The target is the DUF3447 domain-containing protein from Trichomonas vaginalis, or possibly one domain of it.

Target sequence: MYNDLERFITFTEREGFDKDQRLKSELYTNFSYSLLELCCYHGAVDCFKFLRTKFNSSITYECLQFSFLGGNPEIMSECLKYKEPVTYSHQKNAIISHNIDFVTFLMNEYNVEIDLEYCAYYNNLEAFLVCFDRTNDINLCFVYSSMFNIPSLCKYFLSRGADINAENRDEQTALHCAALKK

Starting minibinder sequence: MPSEPLMRFLAAFPPGSPDFYQLVVVAIPHERQKEILKEFLKSKGIDKEEYLKENAKEIEEARKELQ

All structures and binding effects described here are predicted by computer, not measured in a laboratory.

## Arginine at position 13

What happens when the binder changes from F to R at position 13, in the loop after its first helix? Predicted binding is reduced. The original F13 only grazes the target's S152, yet with arginine there the binder has no reliable modelled pose. So faint a contact does not explain the loss, though the phenylalanine may help hold the binder's own shape. The starting design remains the template, the best design so far, on which each new candidate is built.

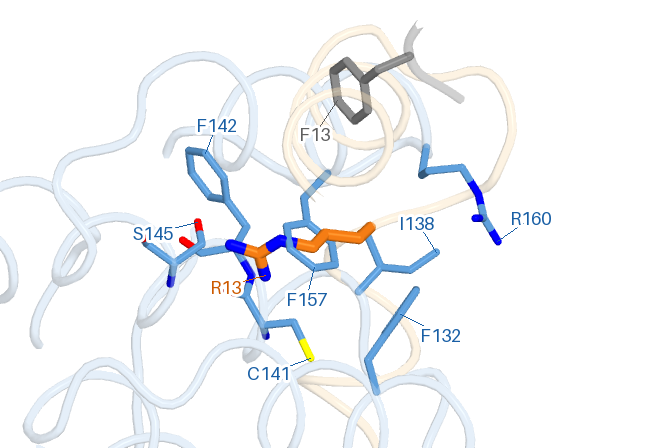
F to R at position 13, overlaid on the earlier pose near target F132, F142 and F157, with the old side chain gray, the new one orange and target residues blue. Each close-up shows one of several predicted models, with close polar atoms joined by dashes; the text goes by what most predictions agree on, which may be fewer bonds.

## Tyrosine at position 9

How does the binder fare with F to Y at position 9, in its first helix? Predicted binding is greatly improved. F9 rests against the target's L129, L153 and Y156, a largely hydrophobic patch. Tyrosine keeps those contacts, reaches L125, and forms hydrogen bonds to S152 and the backbone of L153.

The surroundings shift too. The binder's P2 now meets target I100, and its L6 meets L125 and L129, while binder S3 loses some contact with E126 and Q22 leaves I150. The gain could come from this reseating as much as from the new hydroxyl group. This candidate becomes the template.

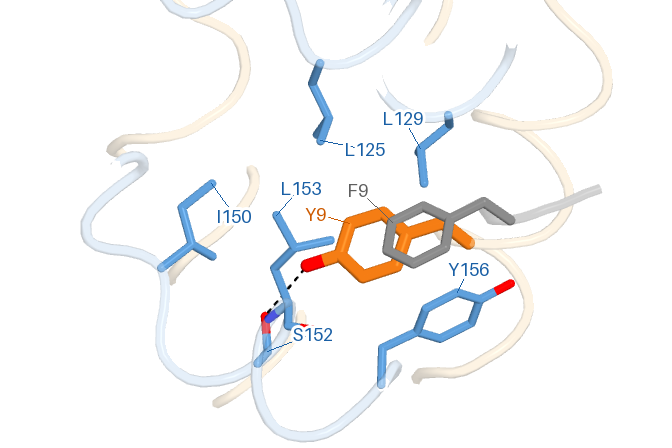
F to Y at position 9, with target L125, L129, S152, L153 and Y156.

## Asparagine at position 2

And P to N at position 2, just ahead of the first helix? The substitution improves predicted binding. Proline here touches only the target's I100. Asparagine keeps that contact, adds one with T104, and hydrogen-bonds to both D101 and T104. Its short amide side chain seems well suited to polar neighbors that proline cannot engage. N2 joins Y9 in the template.

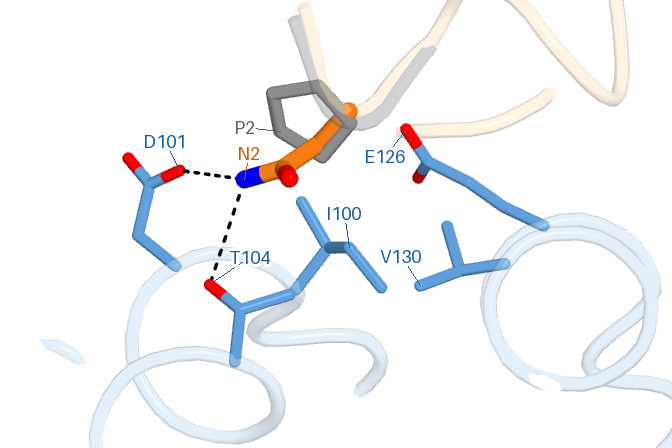
P to N at position 2, with target I100, D101 and T104.

## Valine at position 36

Does I to V at position 36, in the third helix, make a difference? Predicted binding is essentially unchanged. I36 leans on the target's E126, and valine, one carbon smaller, hardly reaches it. A few other contacts rearrange, including the loss of one between binder A12 and target Y156. Close packing at position 36 appears to matter little, and the template keeps its isoleucine.

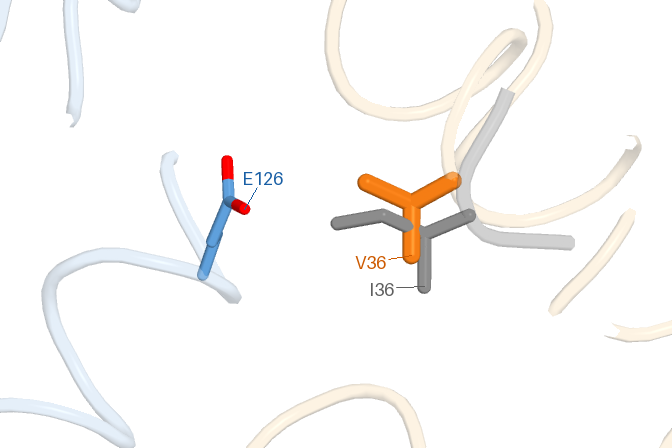
I to V at position 36, with target E126.

## Serine at position 5

What does P to S at position 5, early in the first helix, do? It sharply reduces predicted binding. P5 sits against the target's L129, V130 and D133. Serine still touches the first two and even makes a hydrogen bond to D133, but that evidently does not compensate. Proline's nonpolar ring probably covers the leucine and valine better, and its rigidity may steady the start of the helix. P5 stays.

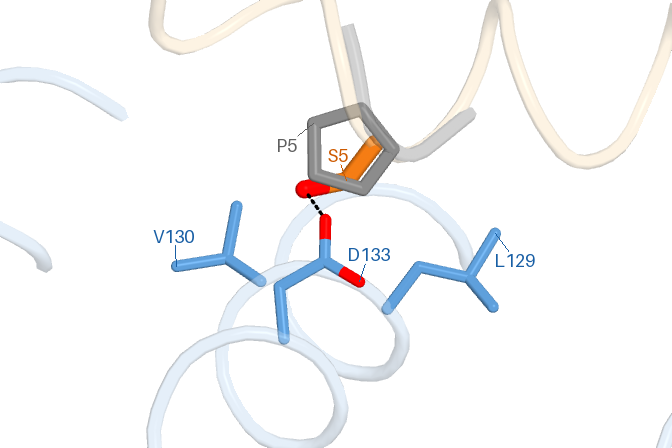
P to S at position 5, with target L129, V130 and D133.

## Asparagine at position 32

What follows from R to N at position 32, in the third helix? Here predicted binding is much reduced. R32 lies along the target's E126 and forms a salt bridge with it. Asparagine, shorter and uncharged, gives up both interactions and instead hydrogen-bonds to the backbone of H98. The binder's neighboring Q33 also loses its bond to the backbone of target N123. Losing the charge pair is the likeliest cause, and R32 is retained.

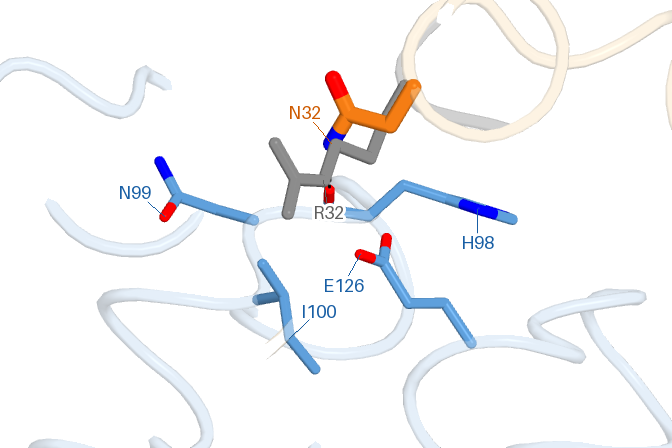
R to N at position 32, with target H98, I100 and E126.

## Tyrosine at position 8

How about R to Y at position 8, in the first helix? Predicted binding is strongly reduced. In the template, R8 makes a salt bridge with the target's D133. With tyrosine, the binder cannot be placed on the target with any confidence. Tyrosine can donate a hydrogen bond but has no positive charge, which suggests that the charge pair helps anchor this helix. The substitution is dropped.

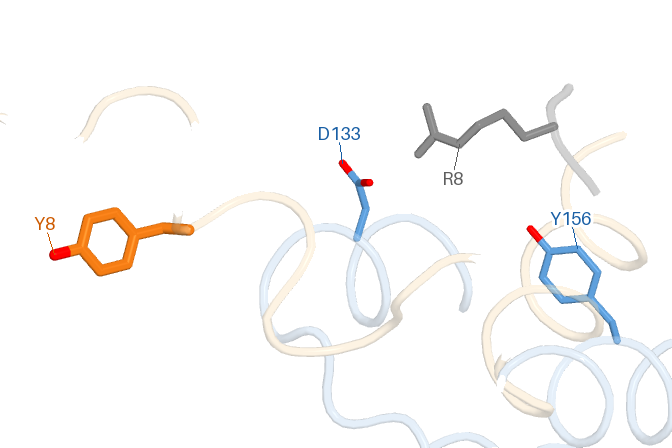
R to Y at position 8, overlaid on the earlier pose, with target D133 and Y156.

## Glutamine at position 2

What is the effect of N to Q at position 2, near the binder's N-terminus? The result is a large reduction in predicted binding. N2 nestles against the target's I100 and T104 and hydrogen-bonds to D101 and T104, whereas glutamine merely brushes D101. A new contact between binder L66 and target P151 does not make up for it. Both side chains end in the same amide, so the extra carbon in glutamine probably carries that group out of register with its partners. The template keeps N2.

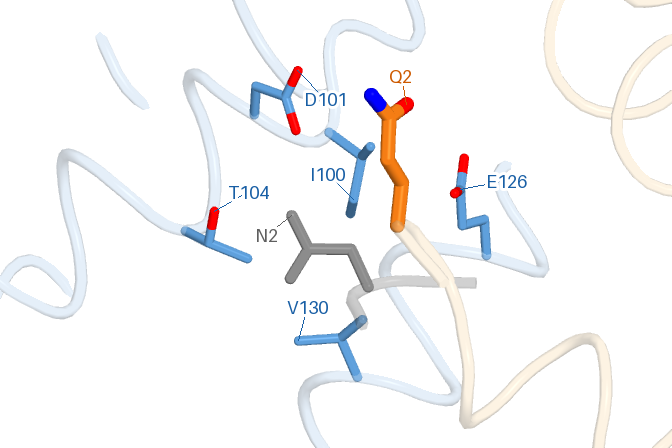
N to Q at position 2, with target I100, D101 and T104.

## Serine at position 23

Where does L to S at position 23, in the second helix, lead? Predicted binding is heavily reduced. In the current template L23 makes only glancing contact with the target's I150 and S152, but the serine candidate has no dependable pose. Those contacts alone do not account for the result. A hydrophobic side chain may be needed here to support the binder's own helix packing, so leucine remains.

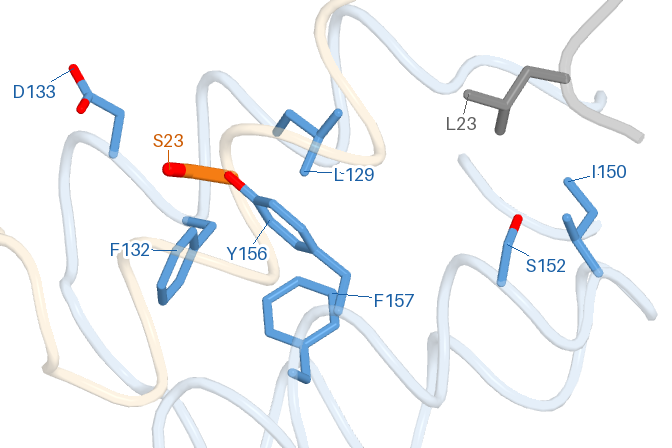
L to S at position 23, overlaid on the earlier pose, with target I150, S152 and Y156.

## Lysine at position 5

How does P to K at position 5, in the first helix, turn out? Predicted binding is again greatly reduced. Proline's fit against the target's L129, V130 and D133 gives way to an uncertain pose. Lysine could in principle pair with D133, but a long, flexible, charged side chain is probably a poor match for the two hydrophobic residues. Together with the serine result, this points to a preference for something compact and nonpolar. The template holds on to P5.

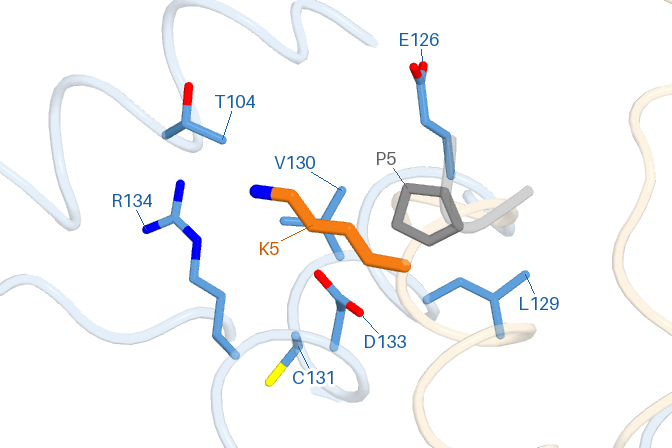
P to K at position 5, overlaid on the earlier pose, with target L129, V130 and D133.

## Alanine at position 33

What comes of Q to A at position 33, in the third helix? This candidate's predicted binding is reduced. Q33 touches the target's L125 and hydrogen-bonds to the backbone at N123, L125 and E126. Alanine has neither the reach nor the polar groups for this, and makes no consistent contact. The binder's L6 and I36 also slip off E126 and its H30 loses a hydrogen bond to H98, although R32 picks up I100. Glutamine seems to pin this part of the interface together, and it is kept.

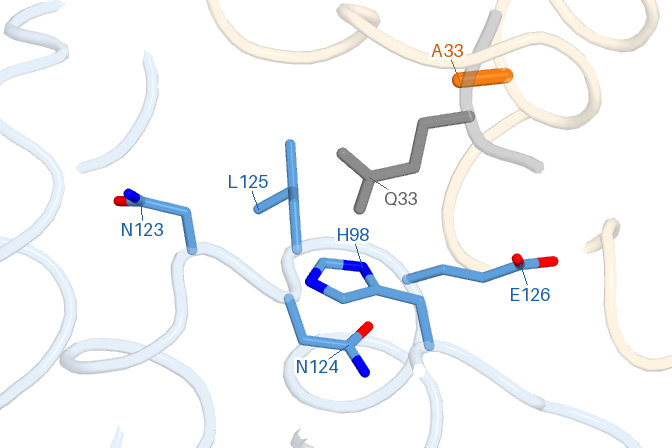
Q to A at position 33, with target N123, L125 and E126.

## Leucine at position 8

What about R to L at position 8, in the first helix? Predicted binding is reduced by a wide margin. The salt bridge from R8 to the target's D133 is no longer possible, and no convincing pose emerges. Leucine is generally comfortable in a helix, so poor helix formation is an unlikely explanation. With aromatic and aliphatic replacements faring alike, the missing positive charge is the plausible common cause. R8 stays in the template.

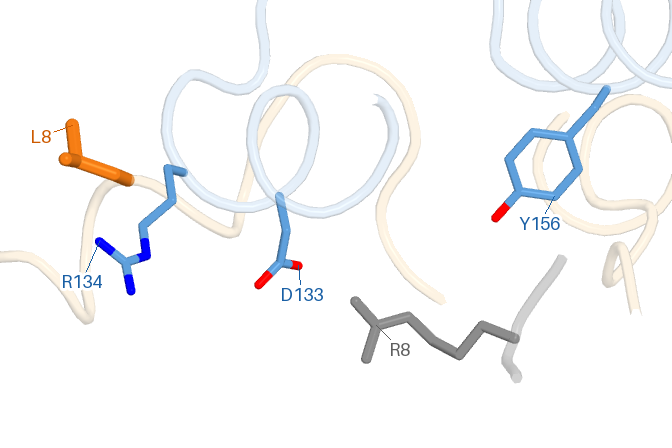
R to L at position 8, overlaid on the earlier pose, with target D133 and Y156.

## Leucine at position 9

What does Y to L at position 9, in the first helix, bring? It brings a large improvement in predicted binding. Y9 contacts the target's L125, L129, S152, L153 and Y156, with hydrogen bonds to S152 and the backbone of L153. Leucine makes no such bonds and touches only L129, L153 and Y156, while the binder's F13 now settles against Y156.

Tyrosine's hydrogen bonds are therefore dispensable. Leucine has the same partners as the original phenylalanine, so the contacts do not fully explain its advantage. A smaller, branched side chain may simply fit this hydrophobic patch more easily. The candidate with L9 becomes the template.

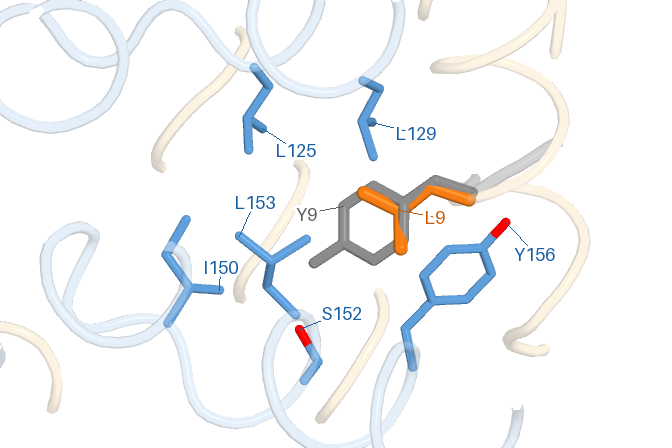
Y to L at position 9, with target L129, S152, L153 and Y156.

## Histidine at position 32

How does R to H at position 32, in the third helix, compare? Predicted binding is reduced. Histidine still rests on the target's E126 and also reaches I100, but an ordinary hydrogen bond to E126 replaces the salt bridge. Binder L9 gains contact with L125, while S3 loses its backbone hydrogen bond to E126, L6 leaves E126, and V26 leaves N123.

Histidine is mostly uncharged at neutral pH, so this fits the asparagine result: E126 appears to prefer a positive partner. Staying in touch with E126 may be why histidine costs less. The template retains R32.

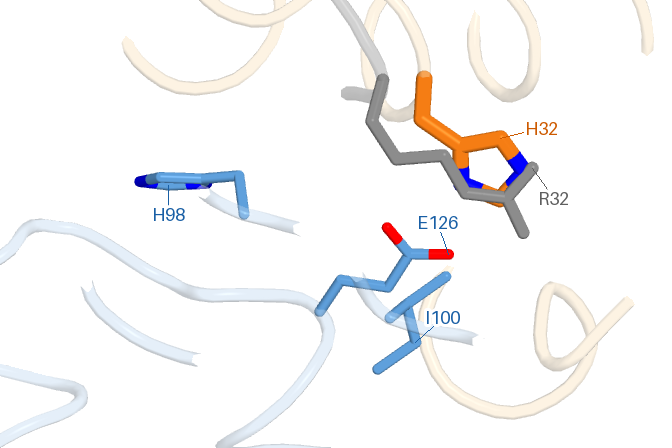
R to H at position 32, with target H98, I100 and E126.

## Valine at position 23

What happens with L to V at position 23, in the second helix? Predicted binding stays about the same. Like leucine, valine only skims the target's I150 and S152, and it also grazes L125. The binder's Q22 gains contacts with I150 and S152 and its L66 with I150, while F13 loses Y156. Since valine is tolerated and serine is not, hydrophobic character seems to matter more here than exact size. L23 stays.

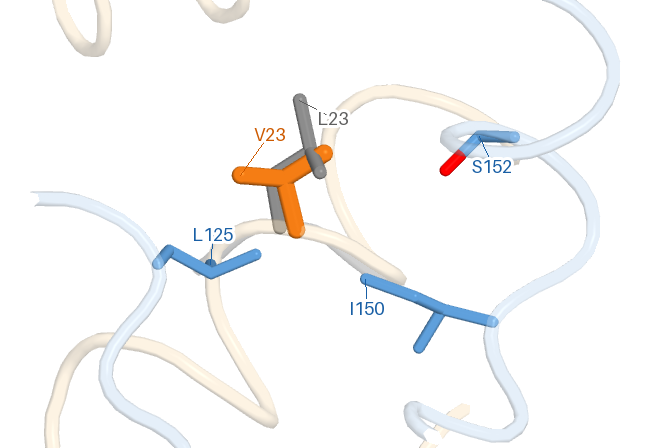
L to V at position 23, with target L125, I150 and S152.

## What the predictions favor

The best design overall carries two changes from the start, P to N at position 2 and F to L at position 9, the latter by way of tyrosine. Its predicted binding is greatly improved, and its interface is modelled with confidence.

Final sequence: MNSEPLMRLLAAFPPGSPDFYQLVVVAIPHERQKEILKEFLKSKGIDKEEYLKENAKEIEEARKELQ

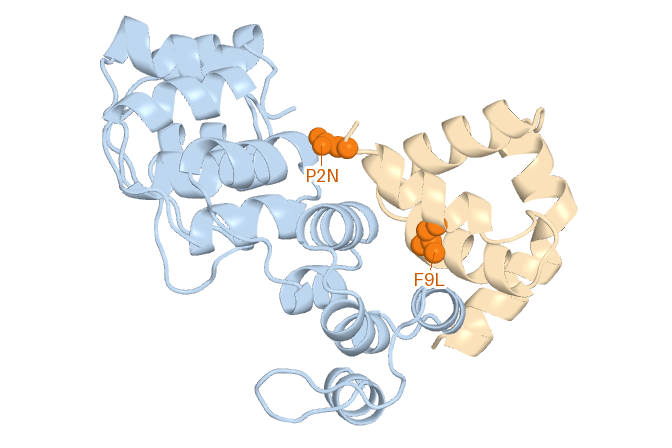
The final complex, with the target pale blue, the binder pale orange and the side chains that differ from the start as orange spheres.

The predictions favor a hydrophobic center framed by well-placed polar contacts. In the binder's first helix, compact P5 covers the target's L129 and V130, L6 lies against L125 and L129, and leucine is the preferred residue at position 9, facing L129, L153 and Y156. Position 23 appears to need a hydrophobic side chain, and F13 is better left than changed to arginine. Position 36 accepts isoleucine or valine.

Around that center, the target favors arginine at binder positions 8 and 32, paired with D133 and E126. It also favors a short amide at position 2, which in the final model touches I100 and bonds to D101, and glutamine at position 33 to reach the backbone at N123, L125 and E126.

The changes to avoid are neutralizing either arginine, putting polar side chains at positions 5 or 23, lengthening N2 and trimming Q33. An extra hydrogen bond is no guarantee of better predicted binding on this surface, where matching shape and charge seems to count for more.